# Design review of a minibinder against a HicA family toxin

The target is a bacterial HicA family toxin from a type II toxin-antitoxin system, with the sequence: MSHELSSRHRNTLEKLLDHQGHANVEWREVISLLEQVADVEEEHNGTFKVKLGSEVLFLHRPKHKDVDQQMLVDVRHLLEQGGVGLV

The starting design is a helical minibinder of 91 residues: MLSEEKKKLKKILVREFNNFVKKSGLSEEAREIFKRLVEENVETLEELIRLYNELYRIVSKESGSPKKFEVVEKIMDKAIDKLLEIEEAEQ

Computed backbone of the complex, before any changes:
């Protein structure tokens, strides 16, 4: 079920859920999507706490604009465990 | 990038995690994280965030209580604060 996702957010979601994809995903795209589908809280030290259902994931803004593979894996897992997907 | 301050930070993390594991009961997953923490340097923010997620997940899987989550958050928030202070001072 999508929560009225825009075309941009749906495109980001497609990139994140594609296990075979090599598309670069920027941090701003990831955090923008997460703010639409999850509860995102930024802590005083720049750590982001992301809650989706019963799942919690901590992130921190990367030095490079593109997120690394480990963050992609972590975010994908969060989305899949939280039931966020394309219909 | 092992500065003396980062070595001190690692020693504190190893001590706090060891105490956490003892009080919370030892699982195979907690033991594996402890081995990695002892063997590897915790020098980067990425490494601290990875550790944060691993500890939080273990507490969640092992029927975590609010107090156990609070302990993990306290340890990791202070570690992140300290690392950022160290890196700012080393600029």
């Amino acid at each position: 079920m999508s929560h009225e996702l825009s075309s941009r957010h749906r495109n980001t979601l497609e990139k994140l859920l594609d296990h075979q994809g090599h598309a670069n995903v920027e941090w701003r795209e990831v955090i923008s999507l997460l703010e639409q589908v999850a509860d995102v809280e930024e802590e005083h030290n720049g750590t982001f706490k992301v809650k989706l259902g019963s799942e919690v994931l901590f992130l921190h803004r990367p030095k490079h604009k593109d997120v690394d593979q480990q963050m992609l894996v972590d975010v994908r897992h969060l989305l899949e465990q939280g039931g966020v997907g394309l219909v | 990038m092992l500065s003396e301050e980062k070595k001190k930070l690692k020693k504190i993390l190893v001590r706090e995690f060891n105490n956490f594991v003892k009080k919370s009961g030892l699982s195979e997953e907690a033991r594996e994280i402890f081995k990695r923490l002892v063997e590897e340097n915790v020098e980067t923010l990425e490494e601290l965030i990875r550790l944060y997620n691993e500890l939080y997940r273990i507490v969640s899987k092992e029927s975590g209580s609010p107090k156990k989550f609070e302990v993990v958050e306290k340890i990791m928030d202070k570690a992140i604060d300290k690392l950022l202070e160290i890196e700012e001072a080393e600029q």

All structures and binding effects described here come from computation, and none has been measured.

The binder lays its third and fourth helices against the target's strands and an adjoining loop. On helix 3, Leu45 and Ile49 rest against the target's His60, while Tyr52, Asn53 and Tyr56 gather around the target's Phe58. On helix 4, Glu73 pairs with the target's Lys49, and Ile80 and Asp81 meet the target's Asn45. Each candidate is compared with the parent sequence, the best design up to that point. Residues belong to the binder unless identified as the target's.

Candidate 1. Placing Leu45 to Arg, Tyr52 to Asp, Asn53 to Thr and Leu84 to Ile in the parent sequence shifts predicted binding very unfavorably. No reliable binding arrangement emerges. In the parent, Tyr52 lies against the target's Phe58 and Asn53 hydrogen bonds to that residue's backbone. Aspartate offers little to an aromatic ring and threonine may be too short for the bond, though any of the four substitutions could contribute.

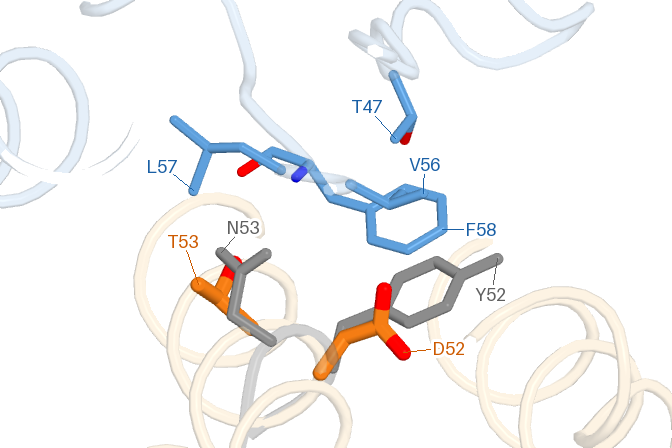
Asn53 to Thr and Tyr52 to Asp on the parent's pose near the target's Val56 and Phe58, with old side chains gray, new ones orange and target residues blue. The close-ups each come from a single predicted structure, whose polar contacts are dashed; a bond that most other predictions lack is treated as absent in the text.

Candidate 2. The binder bearing Leu45 to Val, Asn53 to Gln, Glu73 to Lys and Asp77 to Ser is predicted to stick far worse than the parent sequence. Its placement is uncertain. Lysine would turn the salt bridge with the target's Lys49 into a repulsion, and valine has less reach than leucine toward the target's His60.

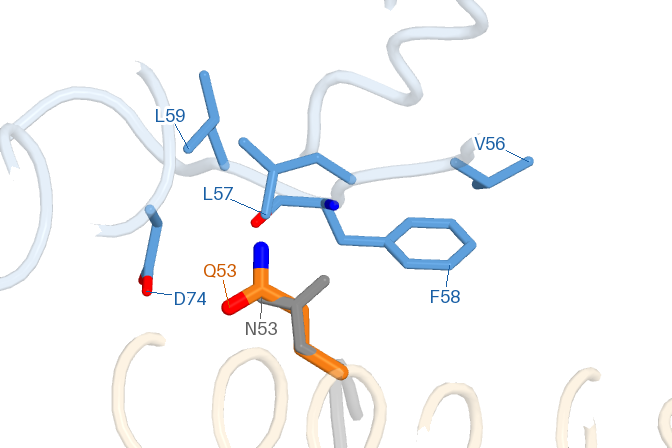
Asn53 to Gln on the parent's pose, beside the target's Val56, Leu57 and Phe58.

Candidate 3. Should the binder carry Tyr52 to Met and Leu84 to His, its predicted affinity falls sharply. The model cannot dock it convincingly. Leu84 only grazes the target's Asn45 in the parent, so the likelier cause is trading the flat ring beside the target's Phe58 for a flexible chain.

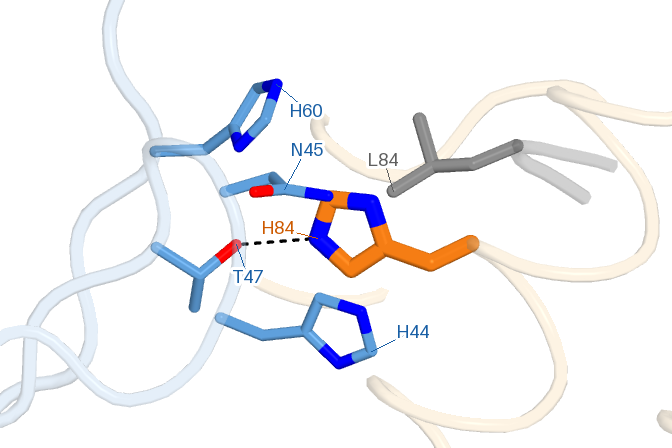
Leu84 to His near the target's His44, Asn45 and His60.

Candidate 4. Ile49 to Leu with Asn53 to Ile moves modelled binding strongly in the unfavorable direction. No dependable complex forms. The first substitution reshapes a hydrophobic contact with the target's His60. The second leaves no polar group to bond with the backbone of the target's Phe58, probably the greater loss, since an exposed strand backbone benefits from a partner when buried.

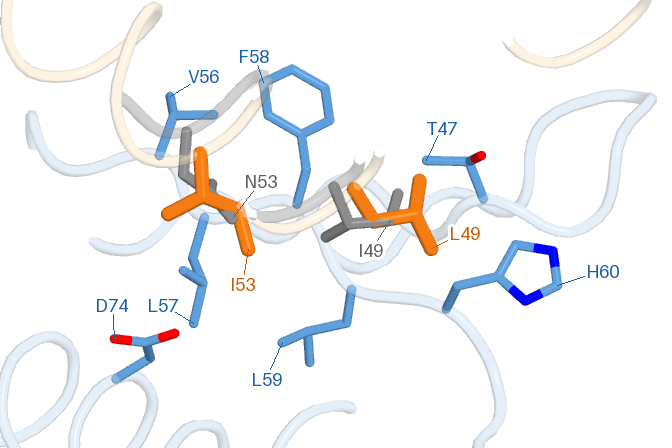
Asn53 to Ile and Ile49 to Leu on the parent's pose, by the target's Phe58 and His60.

Candidate 5. With Leu45 to Ile, Tyr56 to Met, Glu73 to Arg and Asp81 to Glu, the binder is expected to hold the target much less well. Its position is unresolved. Tyr56's ring no longer covers the target's Val56 and Phe58, and arginine would oppose the target's Lys49. Glutamate keeps Asp81's charge, but its extra carbon may misplace the hydrogen bonds to the target's His44 and Asn45.

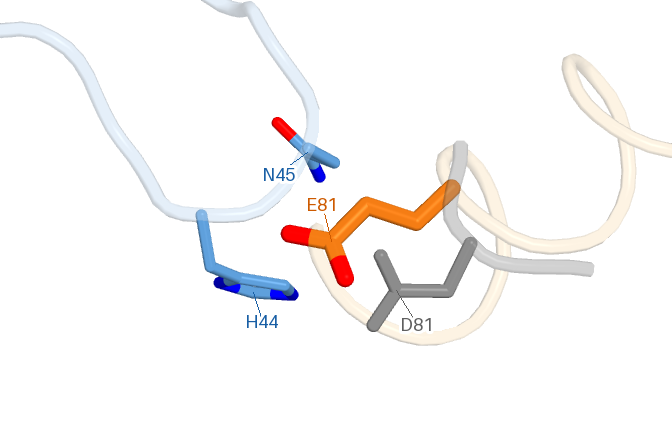
Asp81 to Glu on the parent's pose, beside the target's His44 and Asn45.

Candidate 6. If the binder takes Asp77 to Ile and Ile80 to Leu, its computed affinity drops steeply. No trustworthy pose remains. Both positions face the target's Asn45, Asp77 only marginally. A branched hydrophobe may suit this polar loop poorly, or leucine may spoil Ile80's fit; the parent's contacts do not settle which.

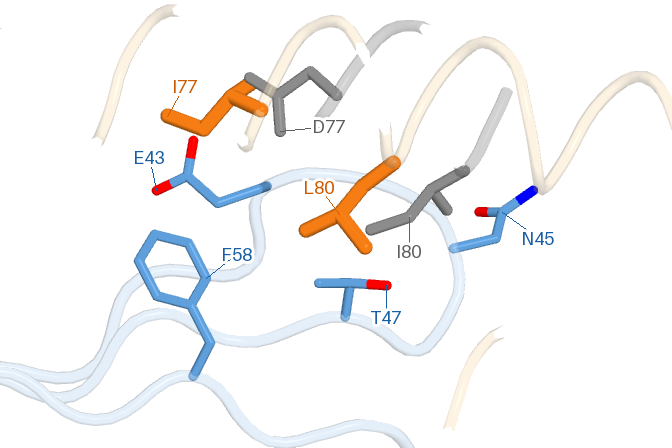
Ile80 to Leu and Asp77 to Ile near the target's Glu43, Asn45 and Thr47.

Candidate 7. Introducing Glu46 to Tyr, Tyr52 to Asn, Asn53 to Trp and Ile80 to Lys shifts predicted binding heavily for the worse. The binder finds no clear seat. Removing Glu46's negative charge near the target's Asp68 could help in principle. However, the ring at 52 is gone, and tryptophan probably crowds the space where Asn53 reaches the target's backbone.

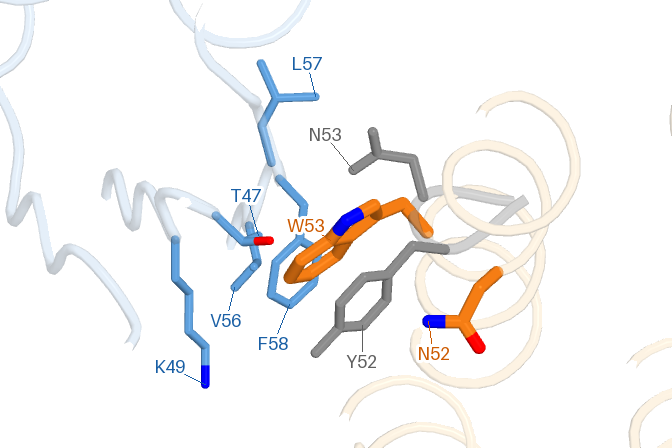
Asn53 to Trp and Tyr52 to Asn on the parent's pose, near the target's Val56 and Phe58.

Candidate 8. The binder bearing Tyr52 to Trp, Asn53 to Asp, Ile80 to Gln and Asp81 to Leu is modelled to stick far more weakly than the parent sequence. Its docking is unreliable. Aspartate matches asparagine in size but cannot donate a hydrogen bond to a backbone carbonyl. Leucine cannot reproduce Asp81's bonds to the target's His44 and Asn45, so two polar anchors may fail together.

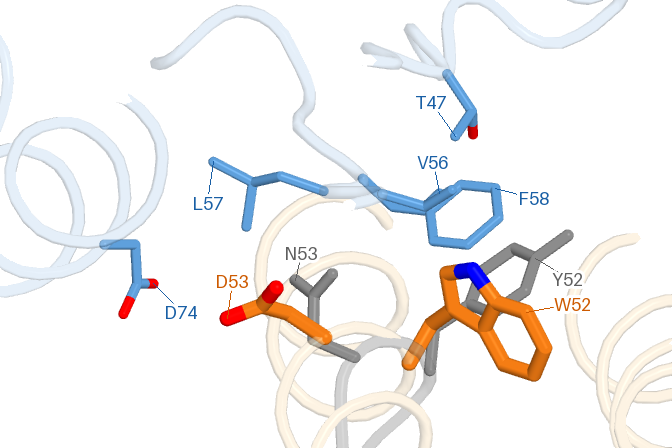
Asn53 to Asp and Tyr52 to Trp on the parent's pose, near the target's Leu57 and Phe58.

Candidate 9. Given Leu45 to Gln, Tyr56 to Glu, Ile80 to Ser and Asp81 to Glu, the binder's expected affinity falls a long way. No convincing interface appears. Three side chains that supply nonpolar contact become polar, including a carboxylate over the target's Val56 and Phe58. This plausibly leaves too little hydrophobic surface to bury.

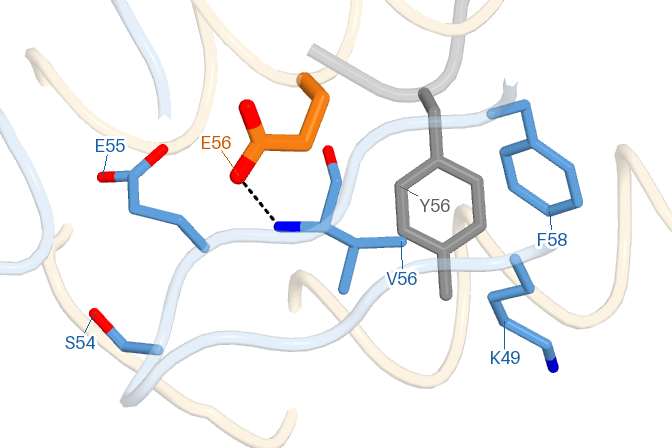
Tyr56 to Glu near the target's Lys49, Val56 and Phe58.

Candidate 10. Asn53 to Leu and Tyr56 to Leu, placed in the parent sequence, shift computed binding very unfavorably. The pose is again uncertain. Both original residues contact the target's Phe58, and leucine supplies neither the backbone hydrogen bond nor the broad ring. Hydrophobic character alone appears insufficient here.

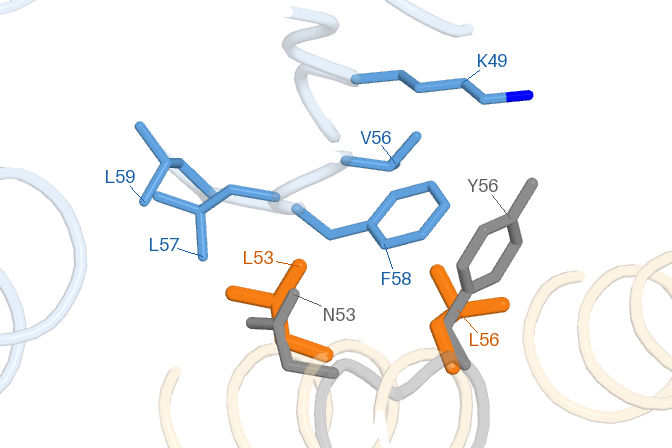
Asn53 to Leu and Tyr56 to Leu on the parent's pose, by the target's Val56 and Phe58.

Candidate 11. A binder with Glu46 to Lys, Tyr52 to Trp, Glu73 to Leu and Asp81 to Lys is predicted to adhere much worse than the parent sequence. It cannot be placed with confidence. Lys46 might complement the target's Asp68, but Leu73 gives up the salt bridge to the target's Lys49. Lys81 also puts a long cation where a short acid bonds to the target's His44 and Asn45.

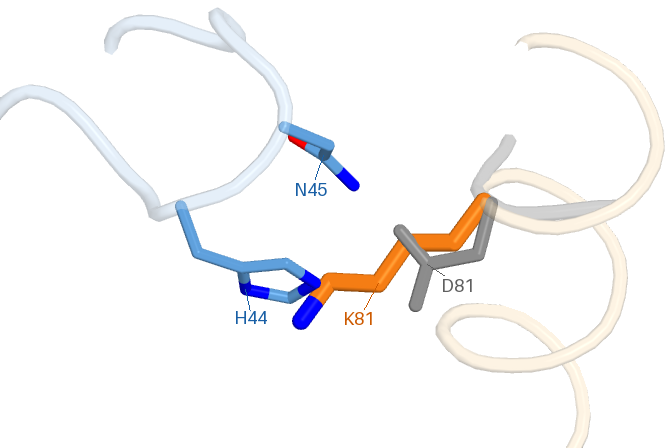
Asp81 to Lys on the parent's pose, beside the target's His44 and Asn45.

Candidate 12. Should the binder carry Leu55 to Ile and Asp77 to Phe, its predicted affinity rises. Position 55, on helix 3, has no lasting target contact in either form. Where Asp77 only brushes the target's Asn45, Phe77 lies against the target's Glu43 and His44 and makes a backbone hydrogen bond with the latter. Tyr52 gains a hydrogen bond to the target's Glu43. These gains apparently outweigh Glu73 losing its salt bridge and nearing that same acid, and Ile80 leaving the target's Asn45. The broad ring is the likely contributor, though it is not tested alone. This candidate becomes the parent sequence.

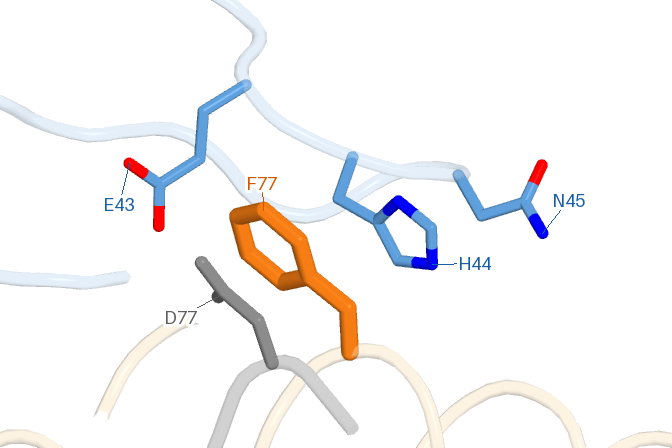
Asp77 to Phe beside the target's Glu43, His44 and Asn45.

Candidate 13. Adding Arg36 to Glu, Leu45 to Met, Ser63 to Thr and Phe69 to Ile shifts predicted binding favorably. Of these positions only 45 steadily touches the target, and methionine keeps leucine's contact with the target's His60, perhaps adapting better to its ring. Glu73 regains its salt bridge with the target's Lys49. The other three, on helices 2, 3 and 4, could act indirectly, so the credit cannot be divided. All four are carried into the new parent sequence.

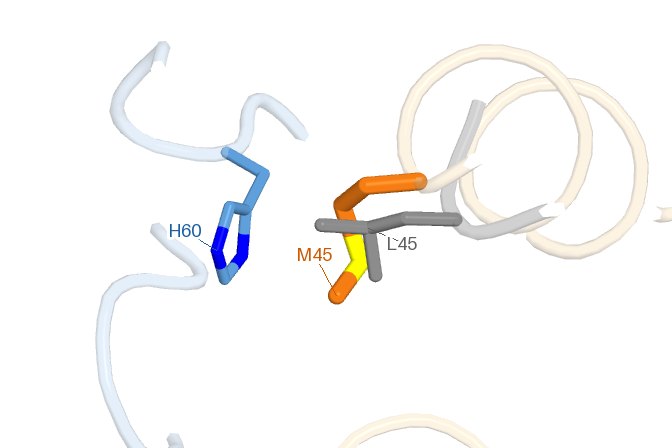
Leu45 to Met beside the target's His60.

Candidate 14. The binder bearing Ile49 to Met and Glu70 to Lys is expected to stick about as well as the parent sequence. Ile49 by now touches the target's Phe58, Leu59 and His60; methionine exchanges the target's Leu59 for its Thr47, and Leu84 picks up the target's His60. Position 70 stays clear of the target. The result looks like an even trade of nonpolar contacts, and neither substitution is kept.

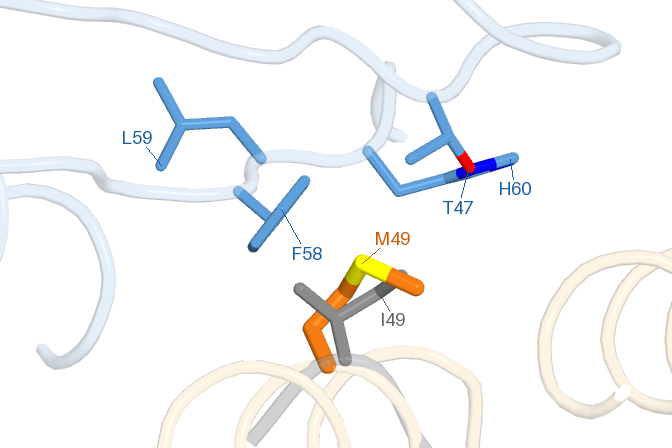
Ile49 to Met among the target's Thr47, Phe58, Leu59 and His60.

Candidate 15. If the binder receives Tyr56 to Arg and Asp81 to Gln, its modelled affinity falls greatly. No credible pose survives. In this parent, Tyr56 spans the target's Lys49, Val56 and Phe58, so arginine would bring positive charge beside a lysine. Glutamine can still hydrogen bond, but is longer than Asp81 and uncharged, and may miss the target's His44 and Asn45.

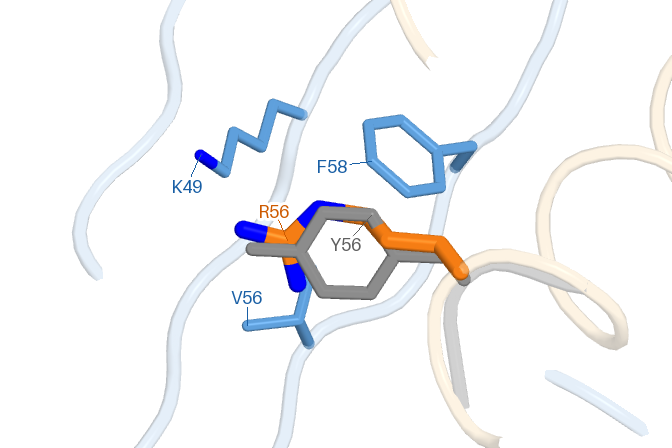
Tyr56 to Arg on the parent's pose, near the target's Lys49, Val56 and Phe58.

Candidate 16. Glu46 to Lys, Arg50 to Trp, Asn53 to Gln and Glu87 to Arg together shift predicted binding unfavorably. Lys46 turns a repulsion into a salt bridge with the target's Asp68. Gln53 bonds to the backbone of the target's Val56 and Phe58 but no longer nestles against the latter. Trp50 drops Arg50's contact with the target's Gln70, and Arg87 forfeits the salt bridge with the target's Lys63, only skimming it and the target's His60. The losses seem to exceed the gains, and the parent stands.

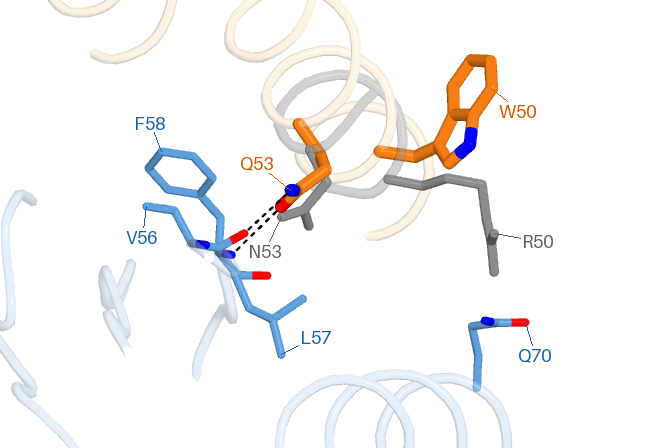
Asn53 to Gln and Arg50 to Trp near the target's Val56, Phe58 and Gln70.

Candidate 17. Carrying Glu46 to Asp, Asn53 to Phe, Phe77 to Leu and Glu87 to Asp, the binder is computed to stick far worse than the parent sequence. Its binding mode is undetermined. Phe53 cannot supply the side-chain bond to the target's backbone, Leu77 offers less surface to the target's Glu43 and His44, and Asp87 may fall short of the target's Lys63.

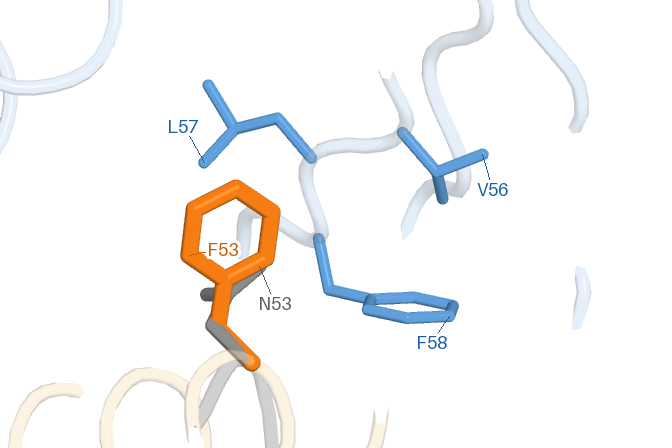
Asn53 to Phe on the parent's pose, beside the target's Val56, Leu57 and Phe58.

The best design overall is candidate 13, which has a confidently modelled interface and is predicted to bind better than the start. It carries Arg36 to Glu, Leu45 to Met, Leu55 to Ile, Ser63 to Thr, Phe69 to Ile and Asp77 to Phe: MLSEEKKKLKKILVREFNNFVKKSGLSEEAREIFKELVEENVETMEELIRLYNEIYRIVSKETGSPKKIEVVEKIMFKAIDKLLEIEEAEQ

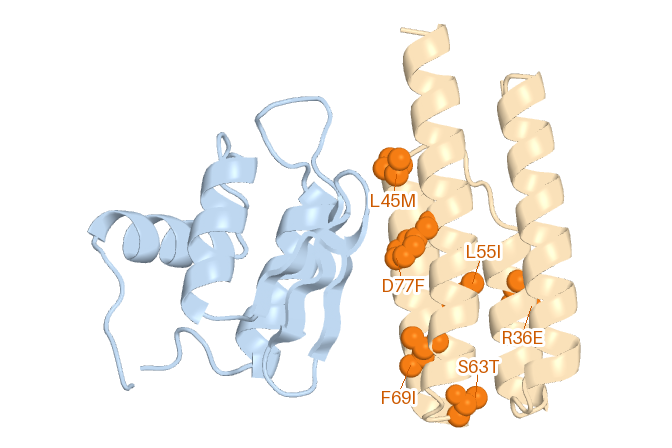
The final complex, with the target pale blue, the binder pale orange and side chains that differ from the start as orange spheres.

The predictions favor a binder that surrounds the target's Phe58 with tyrosines at 52 and 56 and a small amide, Asn53, bonded to the strand backbone. Nonpolar side chains suit the target's His60: methionine at 45, and isoleucine or methionine at 49. Around the target's His44, they favor an aromatic ring at 77, isoleucine at 80 and a short acid at 81. Glutamates at 73 and 87 complement the target's Lys49 and Lys63, and Arg50 adds contact with the target's Gln70.

The substitutions to avoid are those at 52, 53, 56, 80 and 81, where every candidate with a change fares worse in prediction, even with similar side chains. Smaller aliphatic residues at 77 and positive charge facing the target's lysines also look unpromising. Glu46 remains close to the target's Asp68, and relieving that repulsion is never tested alone. Because every candidate combines substitutions, these preferences for individual positions are inferences.